# Mutating a minibinder against a clostridial Se/S carrier-like protein

The target is a putative Se/S carrier protein-like domain-containing protein from Clostridia, possibly a single domain of it.

Target sequence: METMYIVAFNSTHNAIKTEKLLQKDDIKATTLPTPREISASCGISIKFEKEDLERVKNVLSENSIDCKGLFMIEKHEGGKRSASELN

Starting minibinder, 78 residues: GIRRARRMLRIIREIPPATPSTELLIRRMRAKLRAYLRGEISERKMRAAAHSVEVFARWYPPTEGDLRRHRARRRAAQ

Computed backbone of the complex, before any changes:
């Protein structure tokens, strides 16, 4: 089983803005399409490392950036994926 | 290095731009890798783009059908 942590956005602008802010703070950030398990609509998400969760939350709050939420995605054997919202 | 950047560009060619979001992300990754090959950005920025390609390929593998359609579209556009 493999996991990744993402923050999902409805707005491309907010996703790109957040990516740049995280990179400025040397937080490892990878922009990806929003997983279908979270939303059927087209969207952009940012993958970050588990240990950076609080730093990511702080960047969002300090810059008043709206997002769909933060999620953990699990990839199971056989290719099935599941999503859980983080608090 | 240059060899990794070229390898990542080859991998990107096989990612179908299935949605506007995917297309945008592909263009962004490609642009960074090409900028590195032109000497315009650092090795560190290239490595970040390369990592993005690898994560994308690992978590969003195209189906056989998606890949077949993508290759056909690419051939038709030449």
């Amino acid at each position: 089983m493999e996991t990744m942590y993402i923050v999902a956005f409805n707005s491309t602008h907010n996703a790109i803005k957040t990516e740049k802010l995280l990179q400025k703070d040397d937080i490892k950030a990878t922009t990806l399409p929003t997983p279908r398990e979270i939303s059927a609509s087209c969207g952009i998400s940012i993958k970050f490392e588990k240990e950076d969760l609080e730093r990511v939350k702080n960047v969002l709050s300090e810059n008043s950036i709206d997002c769909k939420g933060l999620f953990m995605i699990e990839k199971h054997e056989g290719g099935k994926r599941s999503a859980s919202e983080l608090n | 290095g240059i060899r990794r950047a070229r390898r990542m560009l080859r991998i990107i060619r096989e990612i179908p731009p299935a949605t506007p979001s995917t297309e945008l992300l592909i263009r962004r990754m490609r642009a960074k890798l090409r900028a590195y090959l032109r000497g315009e950005i650092s090795e560190r920025k290239m490595r970040a783009a390369a990592h993005s390609v690898e994560v994308f390929a690992r978590w969003y593998p195209p189906t056989e059908g998606d890949l077949r359609r993508h290759r056909a579209r690419r051939r038709a556009a030449q």

The site centres on target strand T30–P33 and the following loop, which leads to I44. A helix bearing I16 and E19 and strands bearing M4, I73 and K75 flank this region. All structures and binding effects described here are computed predictions, not measurements.

## A57L and D66E

Binder residues A57, in helix 3, and D66, in helix 4, have no lasting contact with the target. The mutant's predicted engagement with the target intensifies, and both mutations are kept. Neither new residue makes a steady contact either, so the interface does not explain the gain.

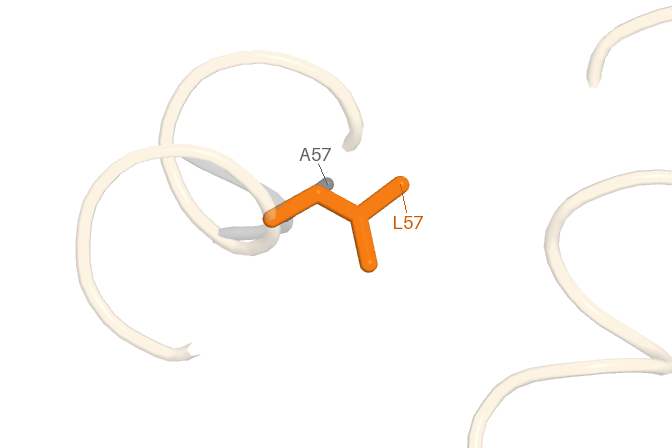
A57L is shown with the old side chain gray and the new one orange; target residues, blue in close-ups, are too distant to appear. Each close-up shows one of several predicted models, with close polar atoms joined by dashes; the text goes by what most predictions agree on, which may be fewer bonds.

## R28N and V55M

Binder R28, in helix 2, forms a salt bridge with target E19, while V55, in helix 3, rests on target T30, L32 and K47. Relative to the best design so far, the pair greatly weakens the predicted association and is discarded.

M55 keeps valine's partners, but N28 loses touch with the target, and binder L25 and F56 give up some packing. Asparagine may be too short or methionine too bulky; this mutant cannot separate the two.

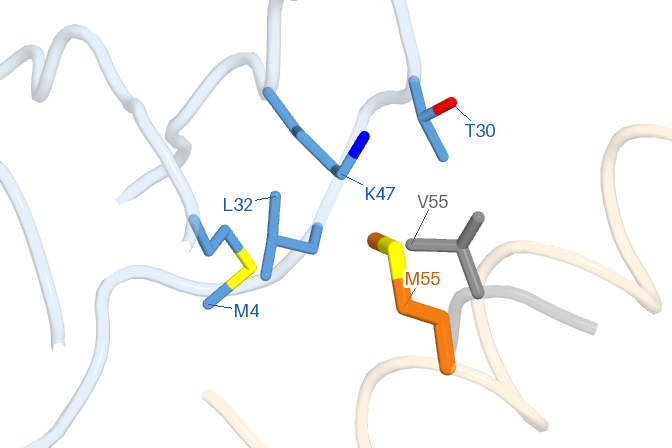
V55M is shown beside target M4, T30, L32 and K47.

## S21D

Binder S21, in helix 2, hydrogen-bonds to the backbone of target G43. Aspartate here seems to hurt predicted binding severely, so serine stays.

D21 keeps that bond and presses against target C42 and G43, while several binder contacts shift elsewhere. A larger, charged group probably fits poorly so close to the loop's backbone.

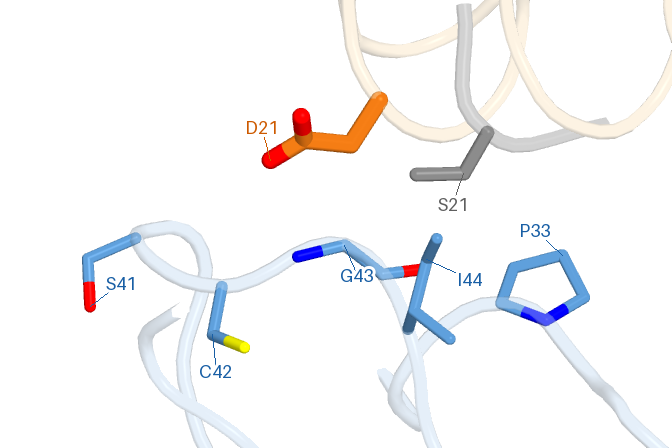
S21D is shown with target P33 and S41–I44.

## L25W

Binder L25, in helix 2, lies against target T31, L32, P33 and I44. Our model suggests that L25W enhances recognition of the target, and it is carried forward.

W25 retains these partners and adds a hydrogen bond to the backbone of target T31; binder L24 and R28 also gain packing. The indole likely suits this strand because it combines a broad nonpolar face with an NH donor.

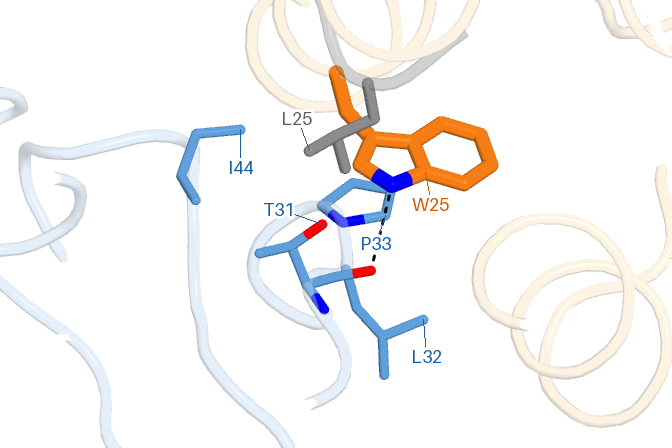
L25W is shown against target T31, L32, P33 and I44.

## L24P and P61Q

Binder L24, in helix 2, contacts target I44, whereas the binder's loop residue P61 has no regular partner. This mutant's computed engagement fades sharply, and it is dropped.

P24 only grazes target I44, binder W25 loses that contact, and Q61 finds none. Proline, lacking a backbone NH, may distort helix 2, although P61Q could also contribute.

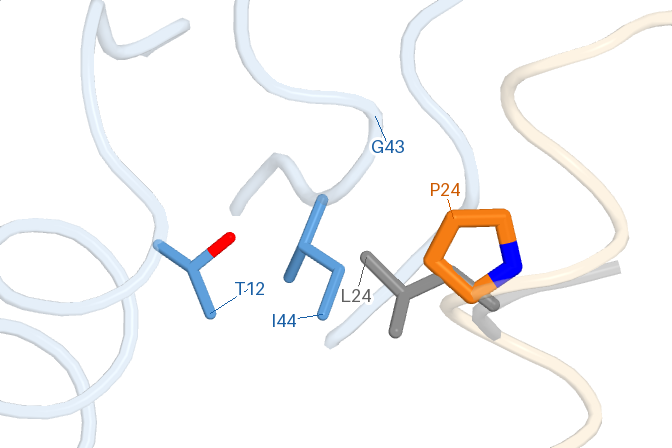
L24P is shown near target T12, G43 and I44.

## Y60R and P61Q

Binder Y60, in the loop beside P61, touches target M4, P35, E37 and R81 and hydrogen-bonds to E37. Compared with the best design so far, the two mutations greatly weaken the modelled association, and neither is kept.

R60 loses the tyrosine's contacts and sits near target R36, another positive charge. Lost packing and repulsion are plausible causes, though the share due to P61Q is again unknown.

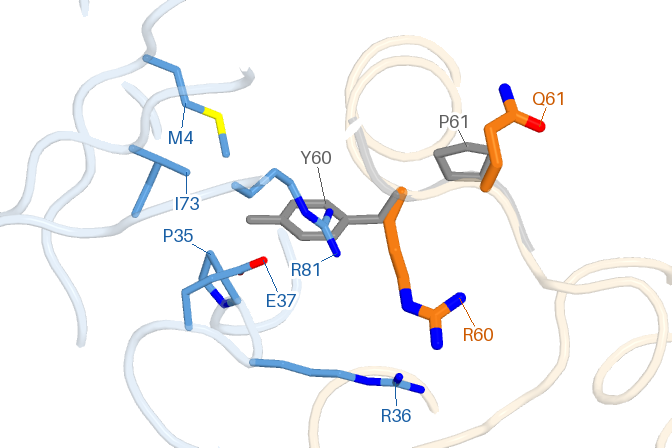
Y60R and P61Q are shown with target M4, P35, R36, E37, I73 and R81.

## H51N

Binder H51, in helix 3, leans on target T30. The mutation seems to matter little for predicted binding, and histidine remains. N51 hydrogen-bonds to the same threonine, perhaps exchanging one modest interaction for another.

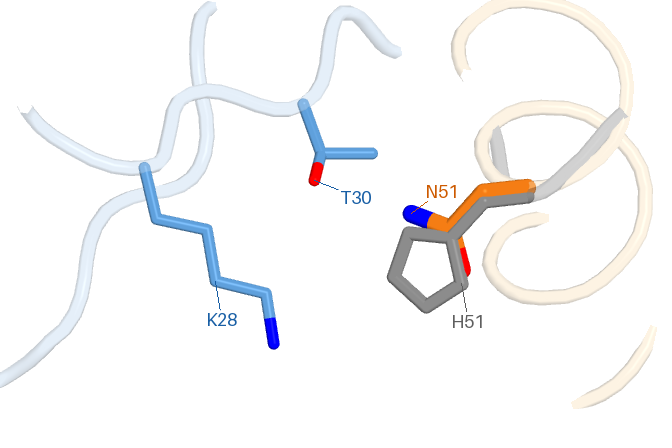
H51N is shown beside target K28 and T30.

## R28F and W59R

Binder R28 now touches target I16 and I44 as well as pairing with E19. Binder W59, in helix 3, covers target E2–M4 and I73–K75 and makes a backbone hydrogen bond to R81. Our model suggests that the pair strongly hinders recognition, and it is set aside.

The binder docks differently, with F28 on target P33, C42 and G43, and R59 hydrogen-bonded to target H13. Replacing the broad tryptophan ring with a charged chain may remove an anchor, but neither mutation is isolated.

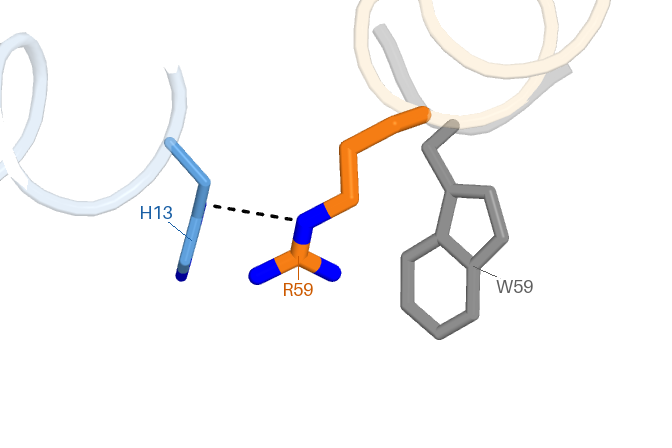
W59R is shown near target H13, with the old binder laid onto the new pose.

## A18Y and F56Y

Binder A18, in a loop, just brushes target R36, and F56, in helix 3, meets target P33. The mutant's predicted engagement remains about steady, so it is not adopted.

Y18 lies against target R36 and Y56 still meets P33, while binder Y60 loses target M4. The added contact apparently brings no net benefit.

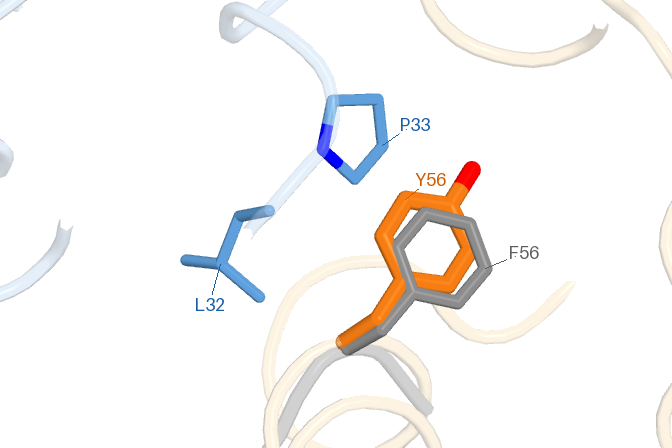
F56Y is shown with target L32 and P33.

## W25F and W59F

Both binder tryptophans shrink: W25 on target T31–P33 and I44, and W59 on target E2–M4 and I73–K75. Relative to the best design so far, the predicted association weakens, and the tryptophans stay.

F25 loses target T31, hydrogen bond included, and I44; F59 loses target I73 and E74. Reduced coverage at either position, or the missing NH donor, could account for the decline.

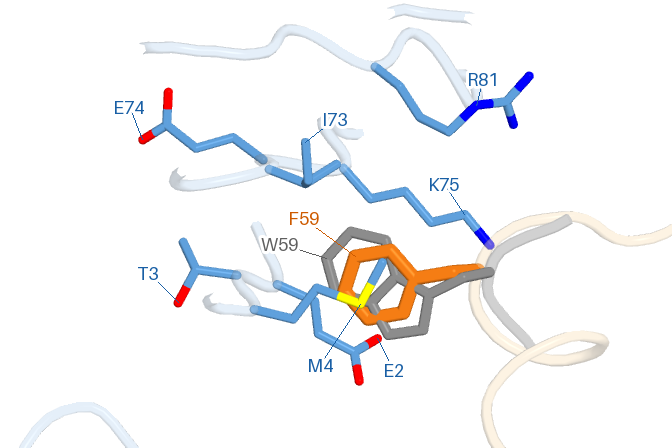
W59F is shown among target E2–M4, I73–K75 and R81.

## T22I and R28W

In binder helix 2, T22 scarcely reaches target P33, while R28 contacts target I16, I44 and E19. Together the mutations seem to help predicted binding, and both join the best design so far.

I22 settles against target P33, and W28 spans target I16, T31 and I44, although binder W25 gives up I44. The added nonpolar packing, from either or both, apparently outweighs the arginine's lost salt bridge.

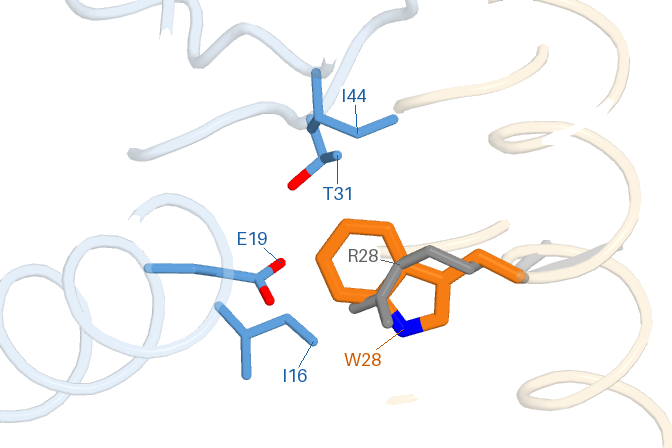
R28W is shown with target I16, E19, T31 and I44.

## S52A

Binder S52, in helix 3, hydrogen-bonds to the backbone of target T31. Our model suggests that S52A hardly affects recognition, and serine is retained. A52 only skims target T30–L32, so the bond probably adds little beyond what water would supply.

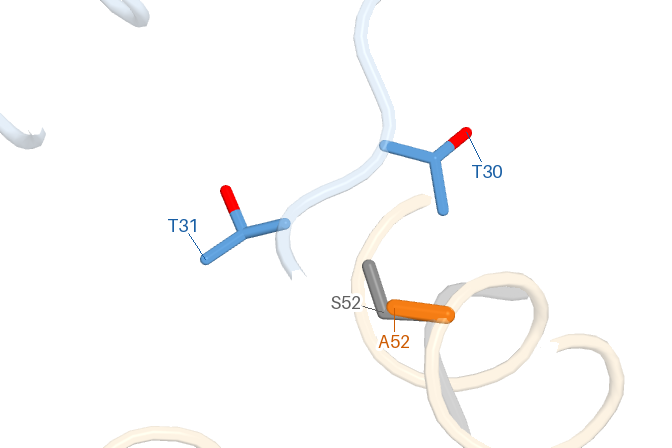
S52A is shown beside target T30 and T31.

## W28R and W59F

Binder W28, on target I16, T31 and I44, reverts to arginine, and W59, on target E2–M4 and I73–K75, becomes phenylalanine. The mutant's expected engagement fades, and it is rejected.

R28 loses target T31 without regaining the salt bridge, and F59 again misses target I73 and E74. Binder S21 also loses its bond to target G43. Both mutants containing W59F fare worse, which suggests, without proving, that the larger ring matters.

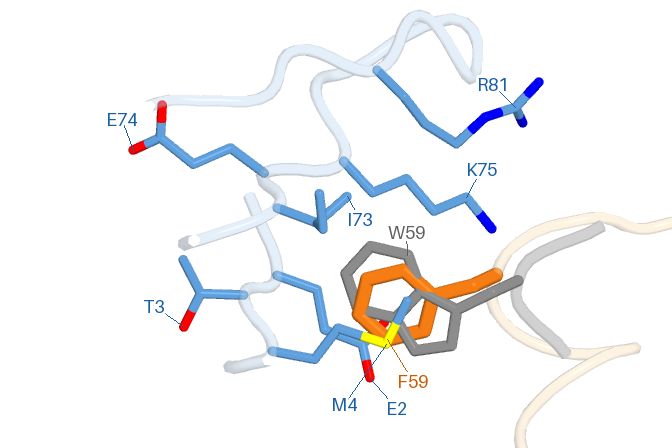
W59F is shown against target E2–M4, I73–K75 and R81.

## S21D and Y60H

Binder S21 now touches target P33 and hydrogen-bonds to the backbones of S41 and G43, while binder Y60 contacts target M4, P35, E37 and R81. Against the best design so far, the computed association is much weaker, and both mutations are dropped.

D21 bonds to target G43 but not S41, and H60 keeps only target P35. S21D alone was already very costly, so the effect of Y60H is uncertain.

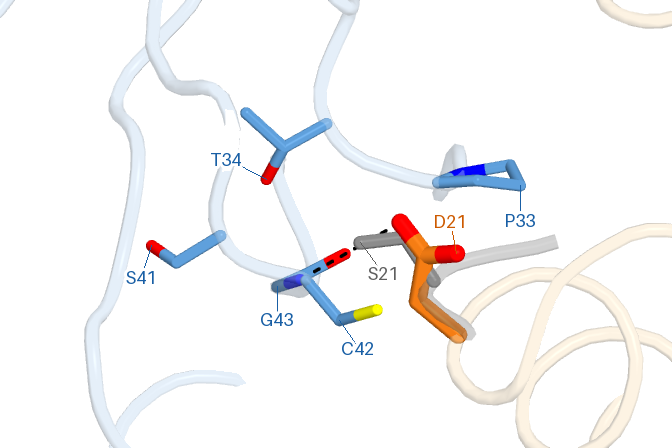
S21D is shown near target P33, T34 and S41–G43.

## R58Q

Binder R58, in helix 3, forms a salt bridge with target E2 and a backbone hydrogen bond to target K75. The mutation seems to make little difference to predicted binding, and arginine stays.

Q58 preserves only the backbone bond, and binder W59 loses target E74. The salt bridge therefore appears dispensable.

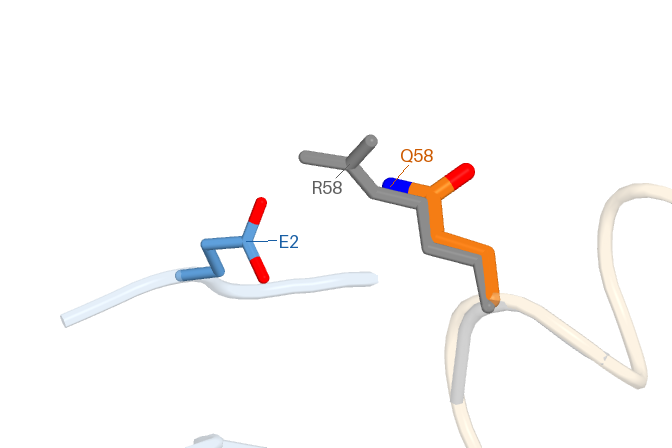
R58Q is shown beside target E2.

## S21V and F56V

Binder S21 and F56 both touch target P33, and the serine also bonds to target S41 and G43. Our model suggests that the two valines greatly hinder recognition, and neither is kept.

Both still reach target P33, but V21 has no hydroxyl to bond with the loop, and binder W25 loses its bond to target T31. These lost bonds are a likely cause, though F56V may contribute.

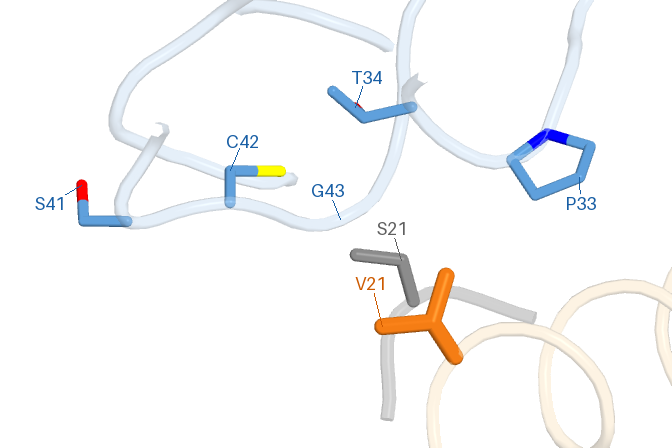
S21V is shown with target P33, T34 and S41–G43.

## The resulting design

The best design overall carries T22I, L25W, R28W, A57L and D66E. It is predicted to bind far better than the starting design, and its interface is modelled with confidence.

Final sequence: GIRRARRMLRIIREIPPATPSIELWIRWMRAKLRAYLRGEISERKMRAAAHSVEVFLRWYPPTEGELRRHRARRRAAQ

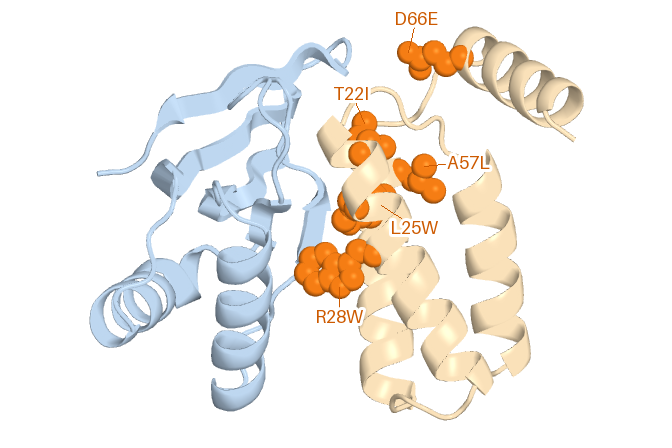
The final complex is shown with the target pale blue, the binder pale orange and the side chains that differ from the start as orange spheres.

## What this target wants from a binder

The predictions favor large aromatic side chains on and around the target's central strand. The clearest case is binder W25, which covers target L32 and P33 while bonding to the backbone of T31. Paired mutations also support binder W28 near target I16 and I44, I22 on target P33, W59 across the target strands bearing M4 and I73, and Y60 by target P35 and E37. At binder position 21, they favor a small, neutral serine that can bond to the target's loop.

The polar side chains at binder positions 51, 52 and 58 appear more replaceable. The predictions argue against aspartate at 21 and, less certainly because each came with another mutation, against valine at 21, proline at 24, and smaller or charged replacements for the aromatics at 28, 59 and 60.